# Mutating a minibinder against 3-deoxy-manno-octulosonate cytidylyltransferase

Target, from Pseudomonadota (possibly one domain of the enzyme): MAFTVIIPARYSSSRLPGKPLADICGKPMVQHVYERAVESGANRVIVATDDVRIESAVQAFGGEVCMTSPDHQSALSALRKWLS

Starting 63-residue binder: QDYGNLPPNTIVVDLDKMDPDRPPENVTVYAASKDEELISRARRLKRKLIEVLRLFRRKIKQQ

The two are predicted to dock like this:
Amino acid sequence: MAFTVIIPARYSSSRLPGKPLADICGKPMVQHVYERAVESGANRVIVATDDVRIESAVQAFGGEVCMTSPDHQSALSALRKWLS
Amino acid sequence: QDYGNLPPNTIVVDLDKMDPDRPPENVTVYAASKDEELISRARRLKRKLIEVLRLFRRKIKQQ
Repeated sequence: MAFTVIIPARYSSSRLPGKPLADICGKPMVQHVYERAVESGANRVIVATDDVRIESAVQAFGGEVCMTSPDHQSALSALRKWLS
Repeated sequence: QDYGNLPPNTIVVDLDKMDPDRPPENVTVYAASKDEELISRARRLKRKLIEVLRLFRRKIKQQ
């Protein structure tokens, strides 16, 4: 079946600021998550982030990334429009 | 957080809620519909992401 995986990833969302960029075996955490999503058979995998450092990291490994507002409701609204 | 307004063939992997200090089974993977194949794919993806989180926890404990 055709499906999309969305990966919300904000810089300061947890006790570990910058967690999506944490190095794990030479790759940032967000890359590991992205690659597992691609392996799942998704037609599209998209990182949704509020931070240019995460955007740059995703672009560097060739992934698709969308900049969203740090305001959660605005970020969800933007994702709906972008996906439609 | 309300993911119910996303297109129905969507899986959300909330990286904001992947916490190395919590049990790996708490990884948040949400399927936007009740389609059995979509739910099955979401469960398989969750299992793979639990392994990513375990690797992250090992890295933190070694440093």

All structures and binding effects here are computed, not measured, and may be mistaken.

## 1. V12->F + L45->S

Variant V12->F + L45->S is predicted to be affinity-lowering. On the binder's strand, F12 trades valine's contact with target P8 for I6 and L79. On its helix, L45 rested against target V5, R36 and A37, whereas serine only grazes S40. Emptying that largely nonpolar site may be the cost. The starting design remains the current lead.

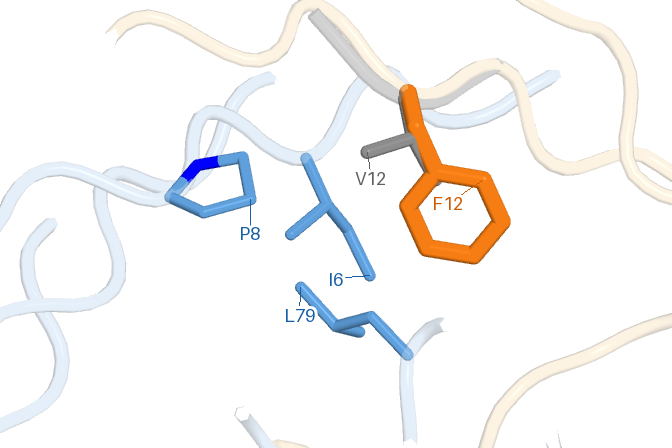
V12->F near target I6, P8 and L79, with the old side chain gray, the new one orange and target residues blue. In every panel, a dashed line is a polar contact in that particular model; the discussion ignores those that don't recur across predictions.

## 2. Q1->T + L45->K

Our model suggests that Q1->T + L45->K greatly hinders recognition of the target. Q1 had hydrogen-bonded to target H72, but the variant cannot be placed reliably, so its contacts are unknown. A positive lysine might be unwelcome between target V5 and R36.

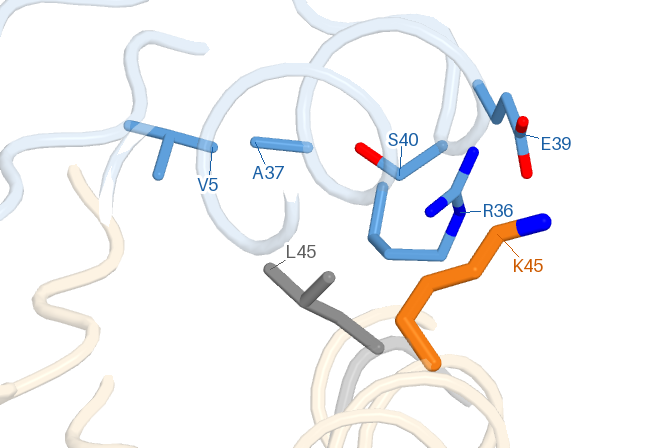
L45->K with target V5, R36 and A37.

## 3. D16->V + L38->W

D16->V + L38->W appears to impair predicted binding. Binder loop residue D16 formed a salt bridge with target R10 and a hydrogen bond with S13. Valine can make neither and touches P8 instead. W38 keeps leucine's partners, target M1 and F3, so the loop is the likelier culprit.

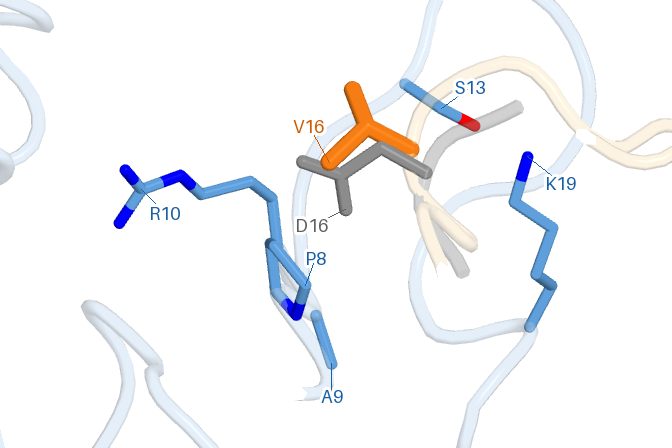
D16->V with target P8, R10 and S13.

## 4. Q1->P + K59->V

It would seem that Q1->P + K59->V leaves predicted affinity higher. The terminal proline stays against target H72 without glutamine's hydrogen bond, and helix residue 59 still only brushes the target around C25. Elsewhere, binder I11 reaches target V5, and binder D19 pairs with target K19. Neither mutation can be credited alone, and both enter the current lead.

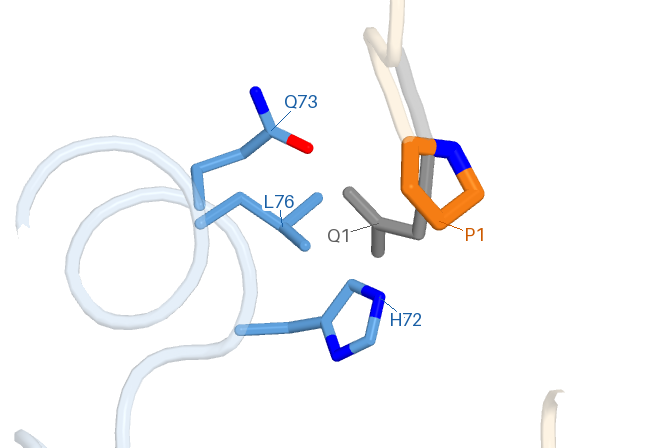
Q1->P with target H72, Q73 and L76.

## 5. D16->M + V52->N

Variant D16->M + V52->N is annotated as lowering computed affinity. Methionine lies against target R10 but forfeits the salt bridge and the hydrogen bond to S13. On the helix, N52 hydrogen-bonds to target R36 while losing valine's contact with H32. Either loss could outweigh the new bond.

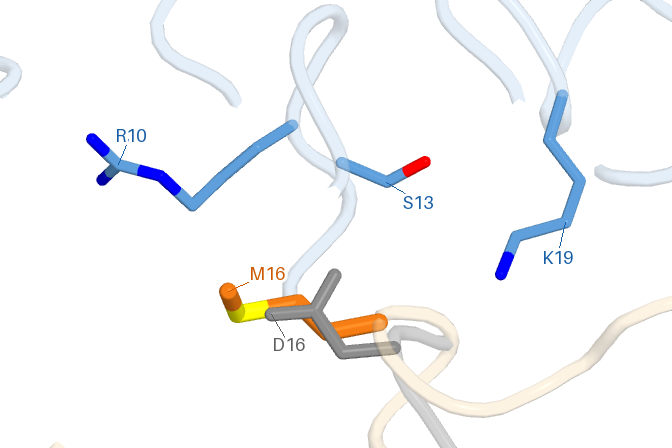
D16->M with target R10, S13 and K19.

## 6. V13->A + D16->N

Our model suggests that V13->A + D16->N enhances recognition of the target. A13 preserves the strand's backbone pairing with target I6. N16 gives up the salt bridge but hydrogen-bonds to target S13 and the backbone of R10, and also touches A9. Hydrogen bonding may therefore matter more than charge here, though the smaller residue 13 could contribute. Both mutations join the current lead.

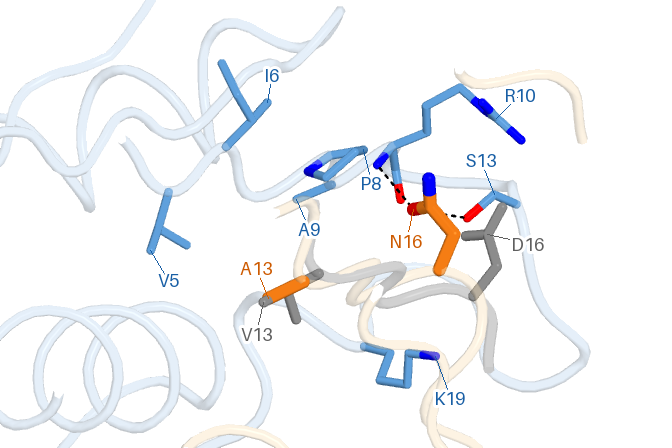
V13->A and D16->N with target I6, A9, R10 and S13.

## 7. N9->D + K48->L

N9->D + K48->L appears to have little effect on predicted binding. D9 loses contact with target A2 and F3 but keeps the strand's backbone pairing with T4. On the helix, L48 replaces a salt bridge to target E39 with simple packing. Neither original side chain seems essential.

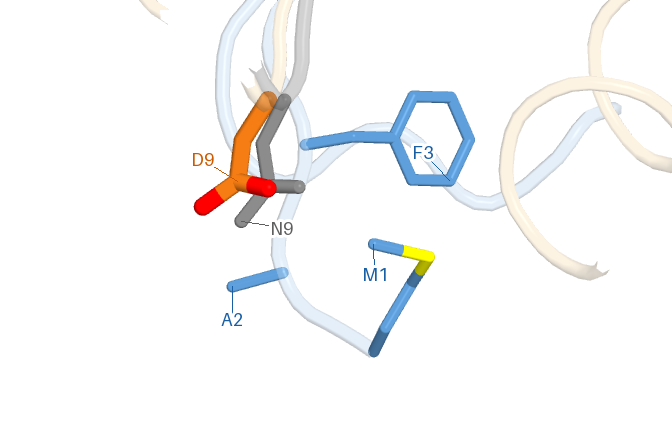
N9->D with target M1, A2 and F3.

## 8. N9->D + K17->E

It would seem that N9->D + K17->E leaves predicted affinity about where it was. D9 again holds only its backbone pairing. Binder loop residue K17 merely skimmed target K19, and glutamate finds no lasting partner, so the charge reversal probably has little to act on.

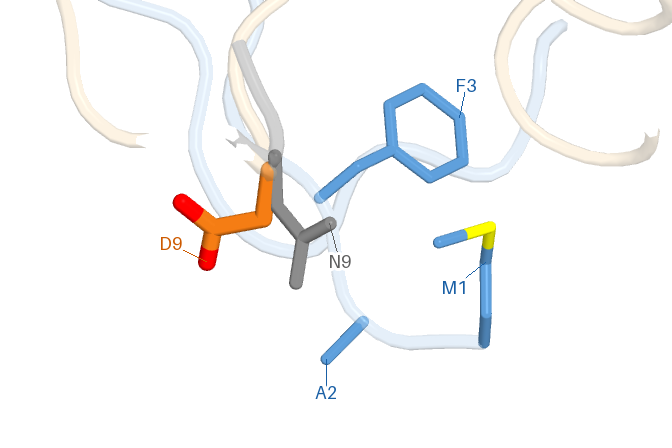
N9->D beside target A2 and F3.

## 9. E37->P + R41->S

Variant E37->P + R41->S is predicted to be affinity-preserving. These helix positions lose hydrogen bonds to the target backbone at M1 and S40, respectively, yet still touch M1 and F3. Those bonds seem dispensable.

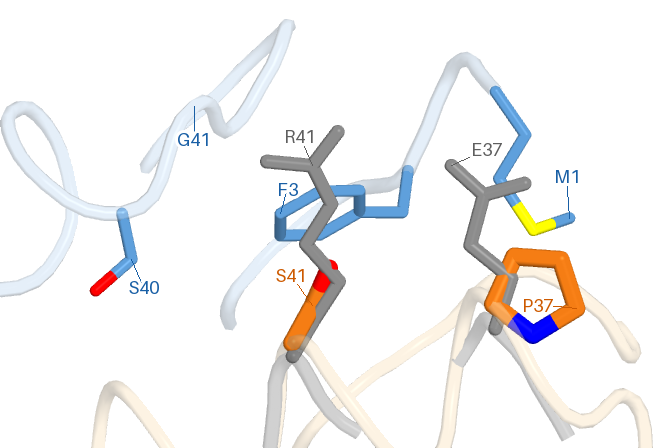
E37->P and R41->S with target M1, F3 and S40.

## 10. N16->M + L45->H

Our model suggests that N16->M + L45->H hinders recognition of the target. M16 covers the same target residues as asparagine, without its hydrogen bonds to R10 and S13. H45 gains a hydrogen bond to target S40 but leaves V5. Both echo earlier losses, so either could be responsible.

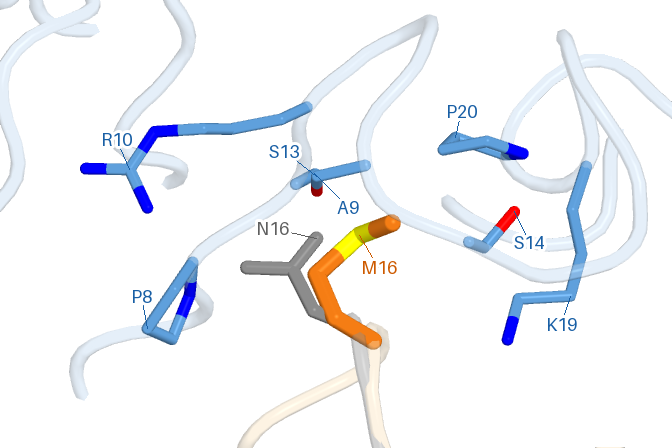
N16->M with target A9, R10 and S13.

## 11. L53->F + F56->Y

L53->F + F56->Y appears to impair predicted binding. On the helix, F53 loses leucine's faint contact with target M29, while Y56 keeps target A22, I24 and M29 but loses K19. Binder M18 also slips away from target M29 and V33, so the added bulk may disturb neighboring packing.

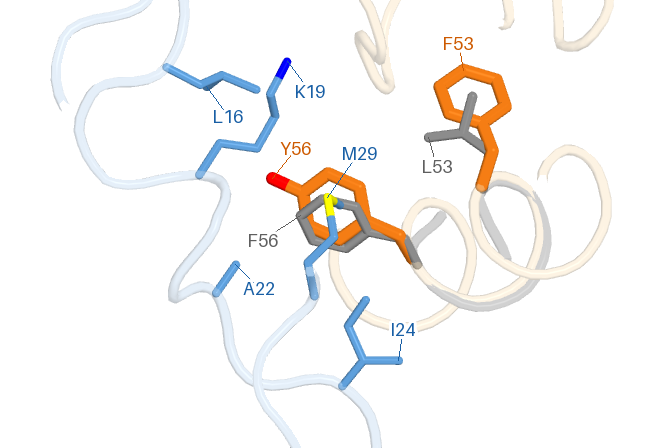
L53->F and F56->Y with target K19, A22, I24 and M29.

## 12. T10->L + D19->Q

It would seem that T10->L + D19->Q leaves predicted affinity lower. Strand residue L10 adds target T4 to its contact with I6, and loop residue Q19 settles against target R15. However, binder N16 loses its hold on target S13, and binder D14 leaves P8, which may outweigh the added packing.

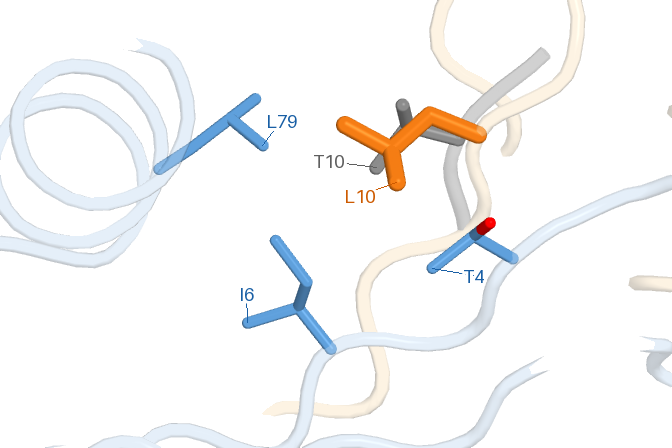
T10->L with target T4, I6 and L79.

## 13. G4->S + P24->V

Variant G4->S + P24->V is annotated as preserving computed affinity. Neither loop position touches the target consistently before or after, which probably explains the indifference.

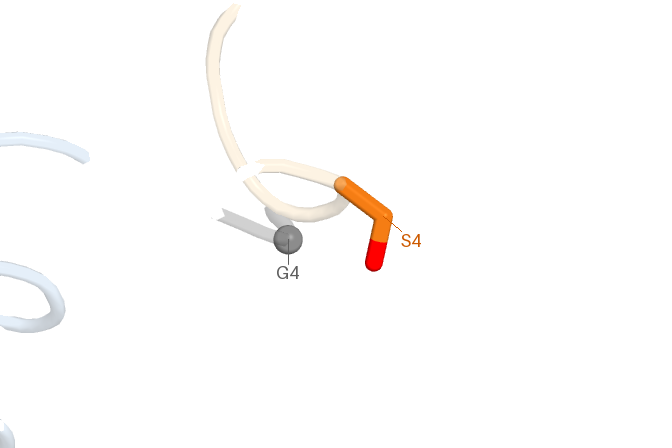
G4->S, with no target residue near enough to show.

## 14. L38->I + F56->Q

Our model suggests that L38->I + F56->Q hardly affects recognition of the target. I38 retains target M1 and F3. Q56 keeps I24 but abandons the ring's contacts with target K19, A22 and M29. The contacts do not explain why so much can be lost with so little effect.

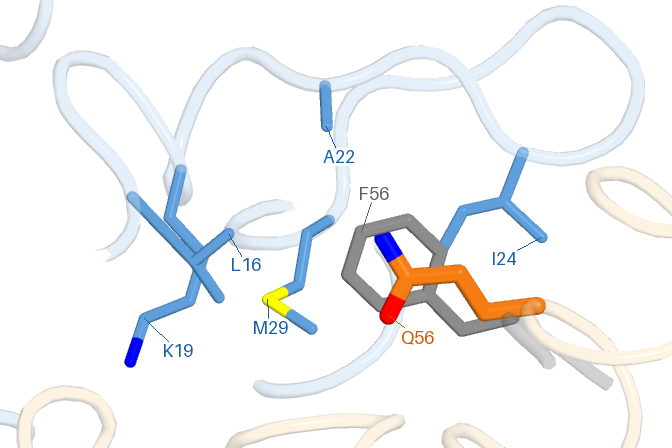
F56->Q with target K19, A22, I24 and M29.

## 15. R22->Q + L45->M

R22->Q + L45->M appears to leave predicted binding essentially unchanged. Q22 removes a positive loop charge near target R15 and makes no lasting contact. M45 loses target R36 but retains V5 and A37. Unlike serine, lysine or histidine, methionine is hydrophobic like leucine, which may be what this site needs.

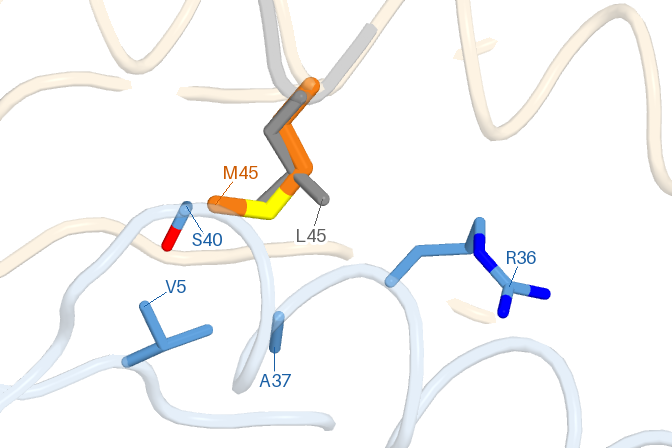
L45->M with target V5, R36 and A37.

## 16. L38->Y + K48->L

It would seem that L38->Y + K48->L leaves predicted affinity near that of the current lead. Y38 still meets target M1 and F3, suggesting room for a ring. L48 lies along target R36, E39 and S40, and the salt bridge again seems expendable.

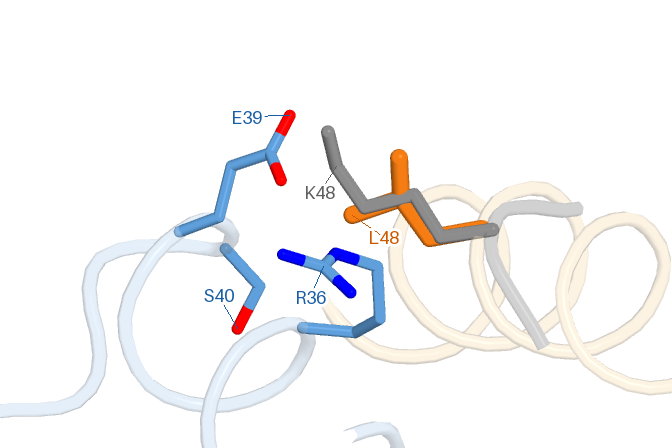
K48->L with target R36, E39 and S40.

## 17. E37->D + R41->V

Variant E37->D + R41->V is predicted to be affinity-preserving. As in variant 9, shorter side chains keep touching target M1 and F3 while giving up their hydrogen bonds to the target backbone.

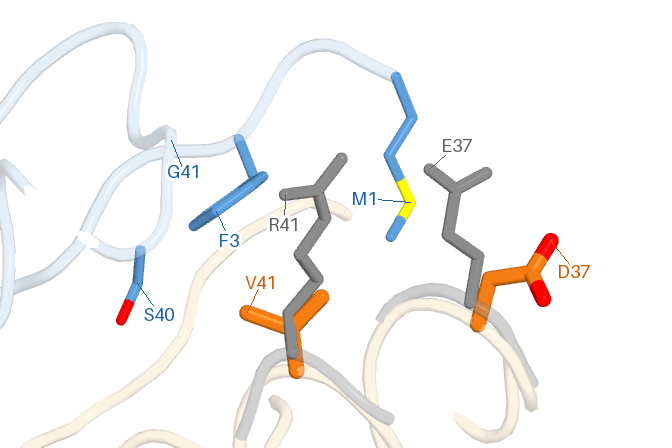
E37->D and R41->V with target M1, F3 and S40.

## 18. A13->L + L38->M

Our model suggests that A13->L + L38->M severely hinders recognition of the target. L13 keeps its backbone pairing and adds contacts with target V5, I7 and V33, but binder I11 loses target V5 and binder D14 loses P8. M38 retains target M1 and F3. Since position 38 has accepted other shapes, crowding of the strand by L13 is the likelier cause.

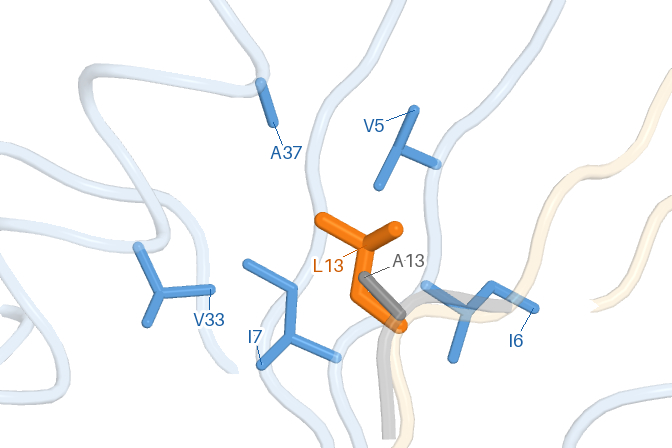
A13->L with target V5, I6, I7 and V33.

## What this target wants from a binder

The best design is variant 6, carrying Q1->P + V13->A + D16->N + K59->V. It is predicted to be far better than the start, with a confidently modelled interface.

Its sequence: PDYGNLPPNTIVADLNKMDPDRPPENVTVYAASKDEELISRARRLKRKLIEVLRLFRRVIKQQ

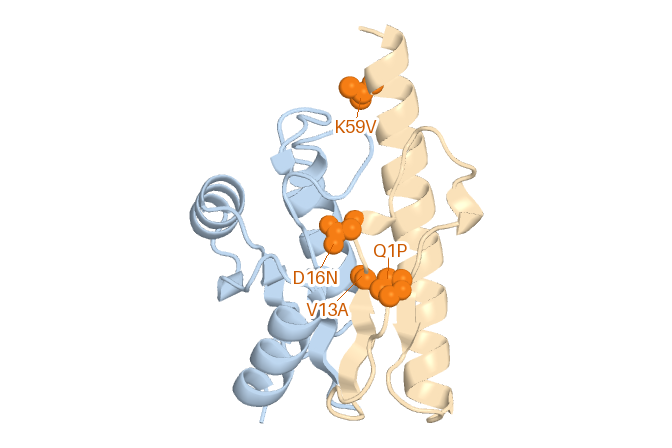
The final complex, with the target pale blue, the binder pale orange and side chains that differ from the start as orange spheres.

The predictions favor a binder strand, residues 9 to 13, that pairs with the target backbone at T4 and I6. Next to it, binder L15 nestles among target I7, A9, P20, M29, V30 and V33, while binder M18 and L49 also meet V33. These last three binder residues were never varied, so their importance is inferred from contacts alone.

Because mutations came in pairs, side-chain preferences are tentative. The predictions favor a small residue at binder position 13, a compact hydrogen-bonding one such as asparagine at 16, and leucine or methionine at 45. P1 and V59 are favored together. Positions 9, 37, 38, 41 and 48 look more permissive.

They argue against leucine at 13, nonpolar residues at 16, polar or charged residues at 45, and enlarging 53 and 56 together. Extra contacts seem to offer little when the strand or the loop that follows it loses its fit.